The starting design was an 85-residue minibinder, three helices followed by a long tail, set against a PemK-like protein from Actinomycetes.

Target sequence: MSGHGRPTAEFARTIAYAPDLDGAADPGEIVWTWVPFEEDPQQGKDRPVLVVGRDGDHLLGLMLSSKDYHRGDSDWQSIGTGSWDADRRESFVRLDRVLTVEENGIRREGAVCESNRFDAVADVLRERFGWT

Starting binder sequence: LVEELRRLVEDALRYLRRLARKFRHDPEQRRLIREQMRRARRILRDLRRNPNVNRRTVKKIRNFVDAVTPDNEGGGDGGAIRKPQ

Co-folded model of the target and the binder:
């Protein structure tokens, strides 16, 4: 079962772009999983999540959103557009919270963040949250 | 600022009413949707009672709206709200 988001610095580790369709979800892939509401974790919704690493048997991910009020919010970083959004809206990843995601509870549709966008996210994780 | 937050929450409430109609034949889904509608109404009441919101409250309200309204929903459940699996 996927857990609540936790402060991103608590999961600091090496991050490298490595999307691979070999059966395991890898950094750079966007997957769908149930995400609890932050203020009401008894409920949640299926949402896209950018994979950024692993912790044991769990994936680590950043939640996606296309809400335009995230533009200009230092807790969110644009990753551009991609196949994860049928309406082709600009999407943002939440930087300050990392989700632990059970791999057996994800849905994969083959969506991948572009390498230059992923690298920009990784740079922020390194500079602001202690990742390497 | 308060007026913008009120508009966001009112829009979320309108979305939730549409979602309830979409799932009108699913009693569990309607119950979960109504719980989020109650949260939206509490936020509106609180904004009316205390219109001097701080940055933390702004982020909480924006996060609520982001959580309950869909923009990036792929994959076939049509925006359903669910309990943990």
């Amino acid at each position: 079962m996927s857990g609540h988001g936790r402060p991103t610095a608590e999961f600091a580790r090496t991050i490298a772009y490595a999307p691979d369709l070999d059966g395991a979800a890898d950094p750079g892939e966007i997957v769908w999983t149930w995400v609890p509401f932050e203020e009401d974790p008894q409920q949640g919704k299926d949402r896209p999540v950018l994979v950024v690493g692993r912790d044991g048997d769990h994936l680590l991910g950043l939640m996606l959103s296309s809400k335009d009020y995230h533009r200009g919010d230092s807790d969110w970083q644009s990753i551009g557009t991609g196949s994860w959004d049928a309406d082709r809206r600009e999407s943002f990843v939440r930087l300050d919270r990392v989700l632990t995601v059970e791999e057996n509870g994800i849905r994969r549709e083959g969506a991948v963040c572009e390498s230059n966008r992923f690298d920009a996210v990784a740079d922020v994780l390194r500079e602001r949250f202690g990742w390497t | 600022l308060v007026e913008e937050l009120r508009r966001l929450v009112e829009d979320a409430l309108r979305y939730l009413r549409r979602l309830a109609r979409k799932f009108r034949h699913d009693p569990e889904q309607r119950r979960l949707i109504r719980e989020q509608m109650r949260r939206a109404r509490r936020i509106l009441r609180d904004l009316r009672r205390n219109p001097n919101v701080n940055r933390r409250t702004v982020k909480k309200i924006r996060n609520f709206v982001d959580a309950v309204t869909p923009d990036n929903e792929g994959g076939g459940d049509g925006g359903a709200i669910r309990k943990p699996q």

The binder's helix 2 lay against target F37, D40 and Q43, while helix 3 reached target R47, Y69 and H70. The tail ran past target S66 and K67 and ended on target W34 and Q42. All structures and effects on binding here are computational calls from a model of the interface, and none was measured.

## Mutant 1: E35T/D71S

Binder E35 hydrogen-bonded to target Q43 but sat near the like-charged D40. Binder D71 bonded to target S66 and formed salt bridges with K67 and R89. The pair was computed to be favorable and became the parent. T35 packed on target Q43, while S71 traded the salt bridges for hydrogen bonds to target S65 and S66. A small hydroxyl may fit that polar stretch better, though neither edit was tested alone.

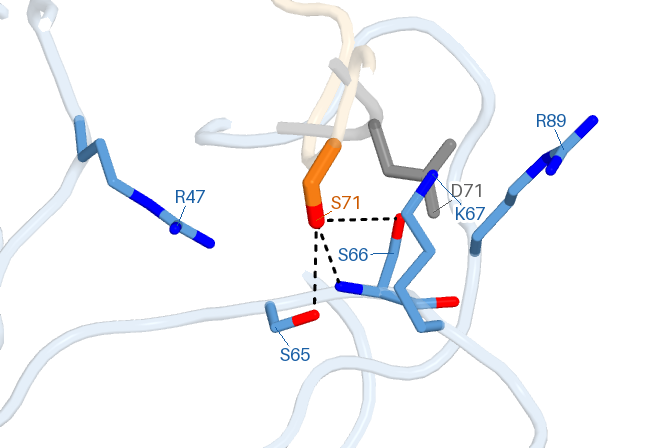
D71S near target S65, S66, K67 and R89, with the old side chain gray, the new one orange and target residues blue. Here and below, any dashes link polar atoms that lie close in one sampled model; the text follows the consensus of the predictions, so the two can differ.

## Mutant 2: T35P/Q36T/R39L/R82K

In helix 2, binder T35, Q36 and R39 covered target F37, E39, D40 and Q43. Binder R82 held target W34, G44 and D46. The computed effect was strongly unfavorable. K82 kept arginine's contacts, but the helix replacements only grazed the target. Lost hydrogen bonds from Q36 and a helix-straining proline were plausible causes.

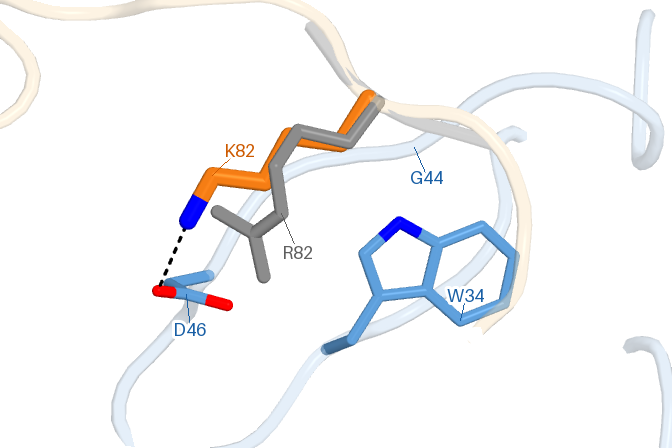
R82K beside target W34, G44 and D46.

## Mutant 3: D66L/P84G

Binder D66 formed a salt bridge with target R47 and hydrogen bonds with S65, H70 and Y69. Binder P84 rested on target W34 and Q42. This mutant was computed to be highly unfavorable. L66 found packing on target M63, S65 and W76, which probably could not replace the carboxylate's polar network. G84 made a backbone bond to target Q42 but left W34.

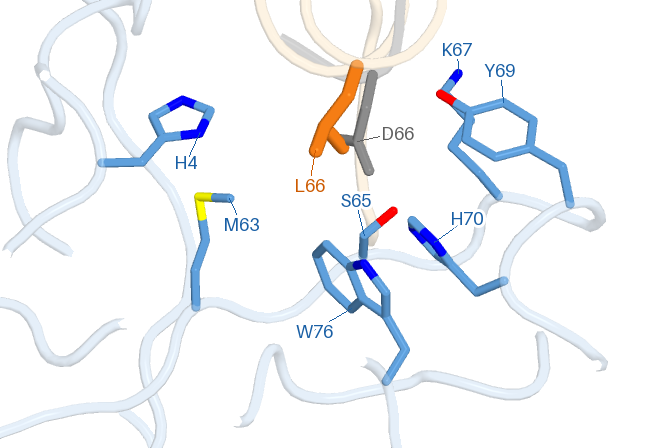
D66L among target M63, S65, K67, Y69, H70 and W76.

## Mutant 4: L32E/R62K

Binder L32 packed on target Q43, and binder R62 lay against target Y69 with a backbone hydrogen bond. Together the edits were computed to be unfavorable. E32 added a bond to target Q43 and K62 kept the same contacts, so the local changes explained little. Farther away, binder S71 lost a bond to target S66.

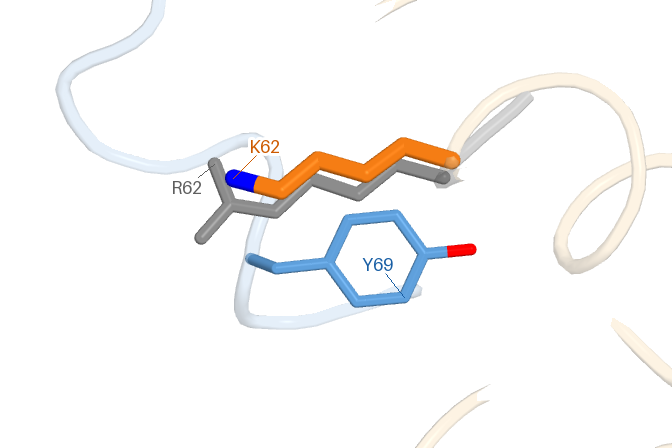
R62K against target Y69.

## Mutant 5: K83L/P84R

At the tail's tip, binder K83 brushed target W34 and Q42, and P84 packed on both. The computed result was favorable, so these edits joined the parent. L83 remained peripheral. R84 preserved the packing and added hydrogen bonds to the backbone of target P41 and Q42. Unlike proline, arginine offers both a backbone NH and a long hydrogen-bonding side chain, which likely helped secure the tip.

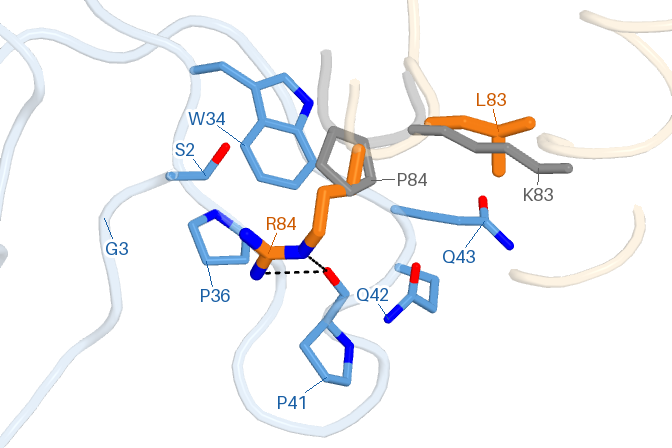
P84R and K83L near target W34, P41, Q42 and Q43.

## Mutant 6: L32E/V65E/D77N/L83F

Binder L32 packed on target Q43, and D77 sat near the like-charged target D46. Binder V65 grazed target K67 and Y69, as L83 did W34, Q42 and Q43. The set was computed to be unfavorable, even though E65 paired with target K67 and N77 removed a repulsion. Binder R82 and R84 lost bonds to target W34 and P41, so bulky F83 may have unsettled the tip.

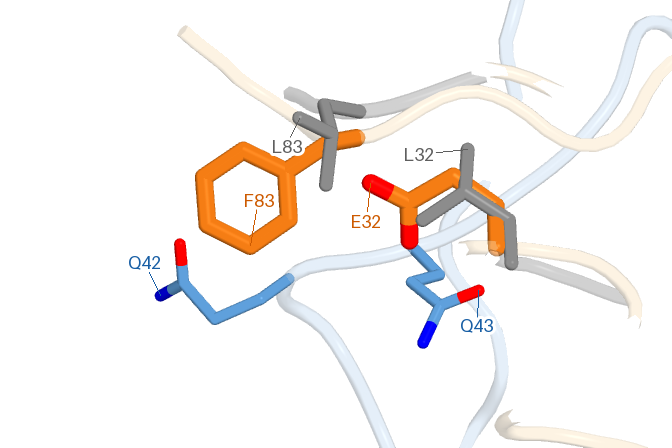
L83F and L32E near target Q42 and Q43.

## Mutant 7: L8E/E73D

Binder L8, in helix 1, packed on target Y69. Binder E73 made a backbone bond to target A86, near the acidic D87. These edits came out computationally unfavorable. E8 still met the tyrosine, but a charge probably suited the ring less than leucine did. D73 lost the backbone bond and only skimmed the target.

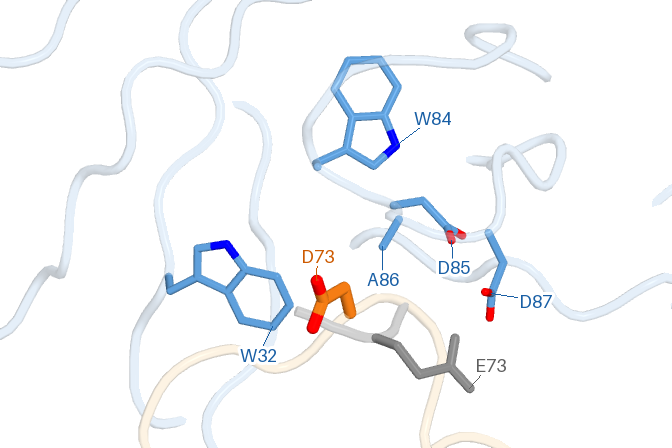
E73D near target W32, W84, D85, A86 and D87.

## Mutant 8: L32M/K60R/E73W/R84F

Binder L32 touched target Q43, K60 paired with target E39, and E73 bonded to target A86. Binder R84 held target W34, P41 and Q42. The combination was computed to be unfavorable. M32 and R60 kept their contacts, and W73 packed on target W32, R47 and P48. However, F84 lost the bond to target P41, and binder S71 lost bonds to target S65 and S66, perhaps displaced by the tryptophan.

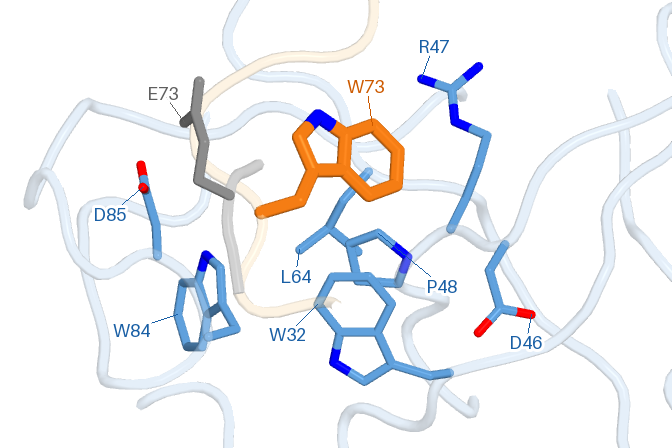
E73W among target W32, R47, P48, W84 and D85.

## Mutant 9: V68D/G74I

Binder V68, ending helix 3, packed on target F37, while binder G74 lay loosely by target W32 and E109. The computed verdict was unfavorable. I74 gained packing on target W32, W84 and E109, but D68 left F37. Replacing a hydrophobic partner for that ring with a charge was the likelier cost.

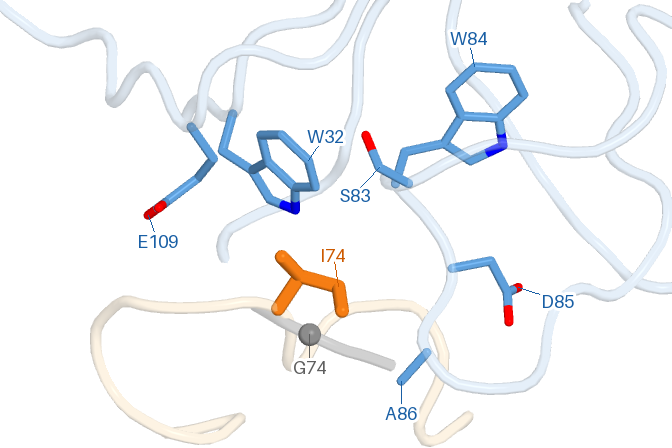
G74I near target W32, W84 and E109.

## Mutant 10: R62Q/V65I

Both binder residues faced target Y69, R62 closely and V65 lightly. Changing them was computed to be unfavorable. Q62 and I65 both packed on the tyrosine, but binder D66 shifted toward it and lost its salt bridge with target R47. That rearrangement may have outweighed the added packing.

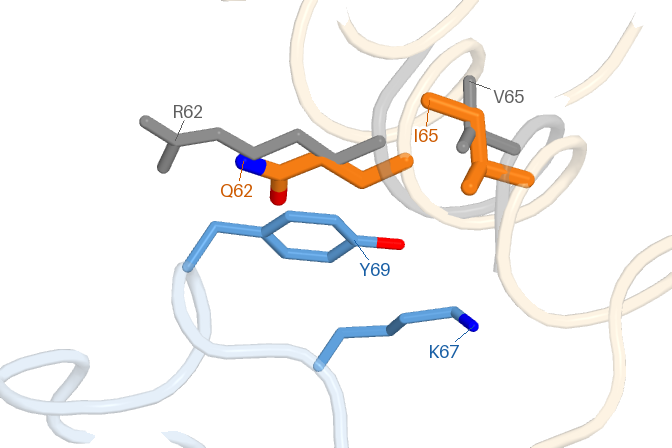
R62Q and V65I beside target K67 and Y69.

## Mutant 11: A67S/E73Y

Binder A67 packed on target F37 and bonded through its backbone to K45. Binder E73 held the backbone of target A86. The pair proved unfavorable in the computation. S67 lost the K45 bond, while Y73 packed broadly and bonded to target S65, S66 and S91. Binder S71 lost bonds to S65 and S66, suggesting that the tyrosine competed for the same site.

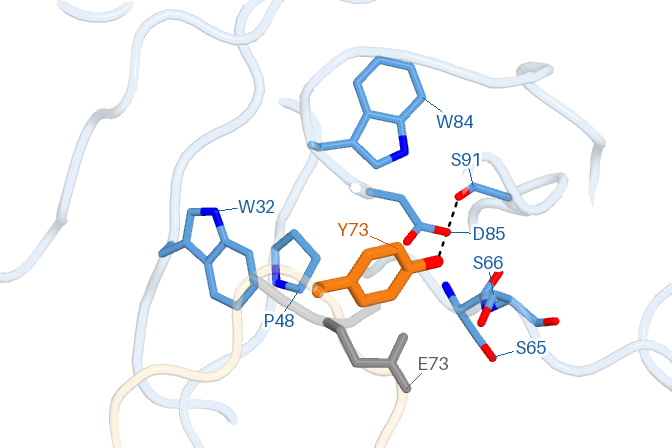
E73Y among target W32, P48, S65, S66, W84 and S91.

## Mutant 12: N63A/D77H/L83Q/R84H

Binder N63 lay loosely near target E38 and H70, and D77 faced target D46. At the tip, binder L83 brushed target W34 and Q42, while R84 packed on both and bonded to P41. This mutant was computed to be unfavorable. A63 and Q83 made little contact, and H77 packed on target D46. H84 no longer reached target P41, a possible cost of the shorter side chain.

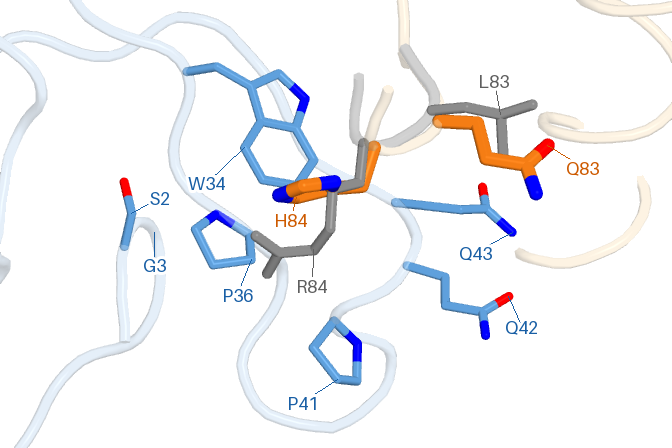
R84H and L83Q near target W34, P41, Q42 and Q43.

## Mutant 13: A67G/N72G/G74E/G76A

Binder A67 contacted target F37 and K45, and N72 packed on target P48 while bonding to D85 and S91. Binder G74 grazed target W32 and E109, and G76 had no stable partner. The set was computed to be favorable and entered the parent. The backbones of binder G67 and D66 now bonded to target R47, and A76 packed on target R107, while G72 and E74 made only light contact. The new glycines may have let the chain settle against R47, but no edit was isolated.

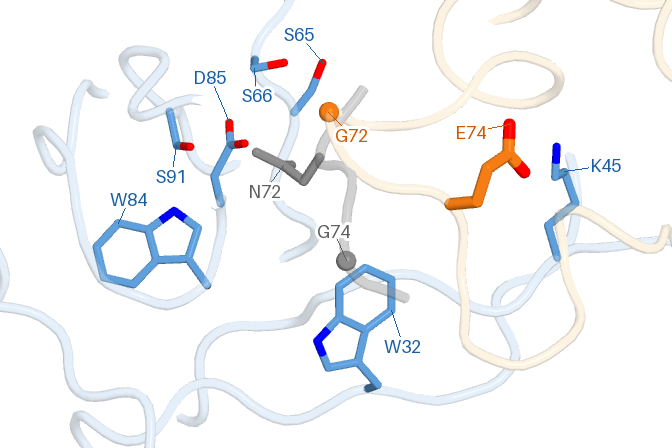
N72G and G74E near target W32, K45, S66, D85 and S91.

## Mutant 14: F23Y/H25D/E73Y/R84P

Binder F23 and H25 had no lasting target contacts. Binder E73 bonded to target A86, and R84 held target W34, P41 and Q42. The computed outcome was very unfavorable. Y23 and D25 stayed off the interface, and Y73 again packed widely. P84 gave up its hydrogen bonds and binder G67 lost target R47, so the tail was probably loosened at both ends.

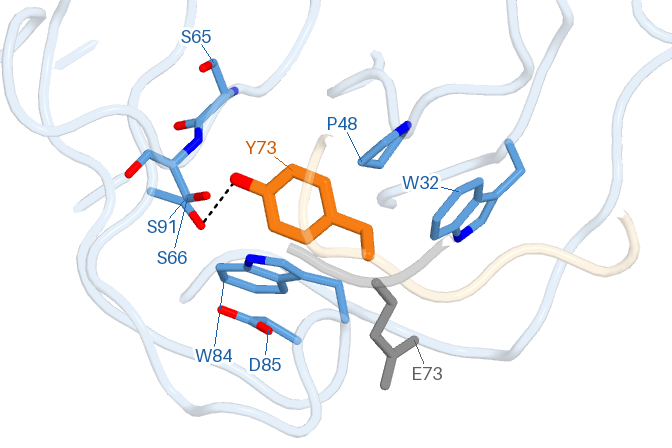
E73Y among target W32, P48, S65, S66, D85 and S91.

## Mutant 15: T35E/E73D

Binder T35 now only brushed target D40 and Q43, and binder E73 bonded to target A86. The edits were computed to be roughly neutral, and the parent stayed. E35 regained its bond to target Q43. D73 kept the A86 bond and paired with target R89, but sat near the acidic D85. Gains and losses may have canceled, and neither parent residue looked essential here.

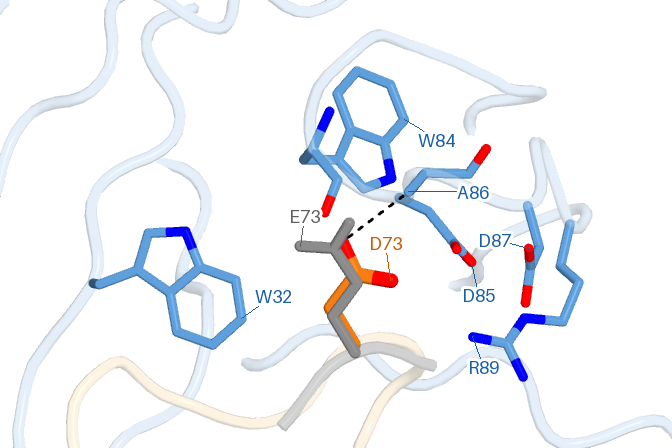
E73D near target W32, D85, A86 and R89.

## Mutant 16: R39Y/G75R

Binder R39 packed on target D40, and binder G75 lay lightly against target W32, D46 and R107. This pair was computed to be unfavorable. Y39 kept its packing, while R75 formed a salt bridge with target E109 but approached the like-charged R107. Binder D66, G67 and T69 lost their backbone bonds to target R47, which may have been the larger cost.

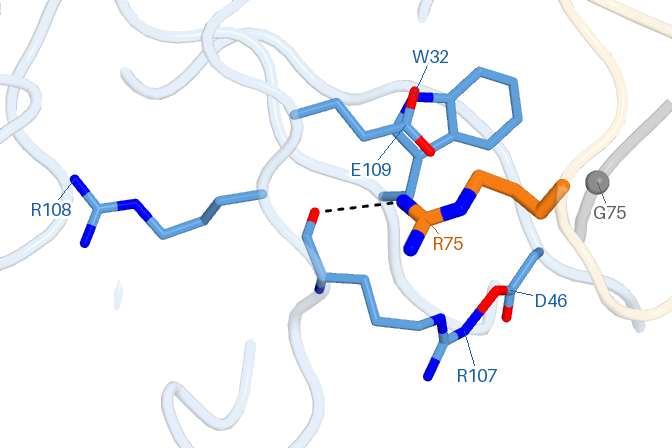
G75R among target W32, R107 and E109.

The best design overall was mutant 13, carrying E35T/A67G/D71S/N72G/G74E/G76A/K83L/P84R. Its interface was confidently modelled, and it was computed to be far more favorable than the start.

Final binder sequence: LVEELRRLVEDALRYLRRLARKFRHDPEQRRLIRTQMRRARRILRDLRRNPNVNRRTVKKIRNFVDGVTPSGEEGADGGAIRLRQ

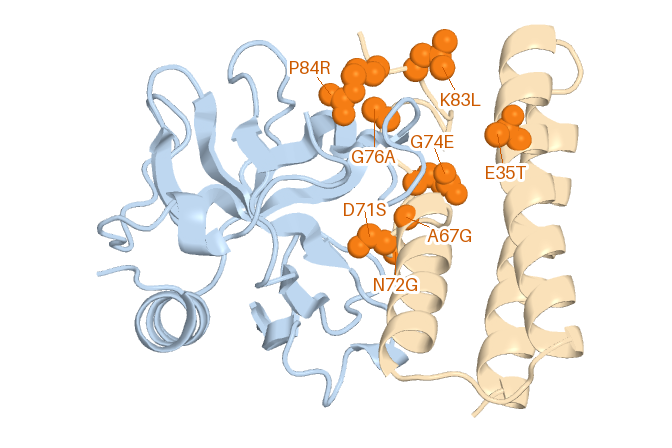
The final complex, with the target pale blue, the binder pale orange and side chains that differ from the start as orange spheres.

Because the edits came in groups, single-position lessons remain inferences. The predictions favored a polar core: binder D66 toward target S65 and H70, a small hydroxyl at binder 71 near target L64 and S66, and backbone bonds from binder 66, 67 and 69 to target R47. At the tip they favored arginine at binder 84, reaching target P41 and Q42, with binder I81 and R82 lying along target Q43, G44 and W34. They also favored hydrophobic L8 and V68 against target Y69 and F37, and keeping binder L32, Q36 and R62.

The predictions went against designs with proline at binder 35, leucine at 66, acids at 8, 32 or 68, aromatics at 73, or replacements for R84. Extra packing or a new salt bridge generally did not pay off when the tail's existing hydrogen bonds were lost.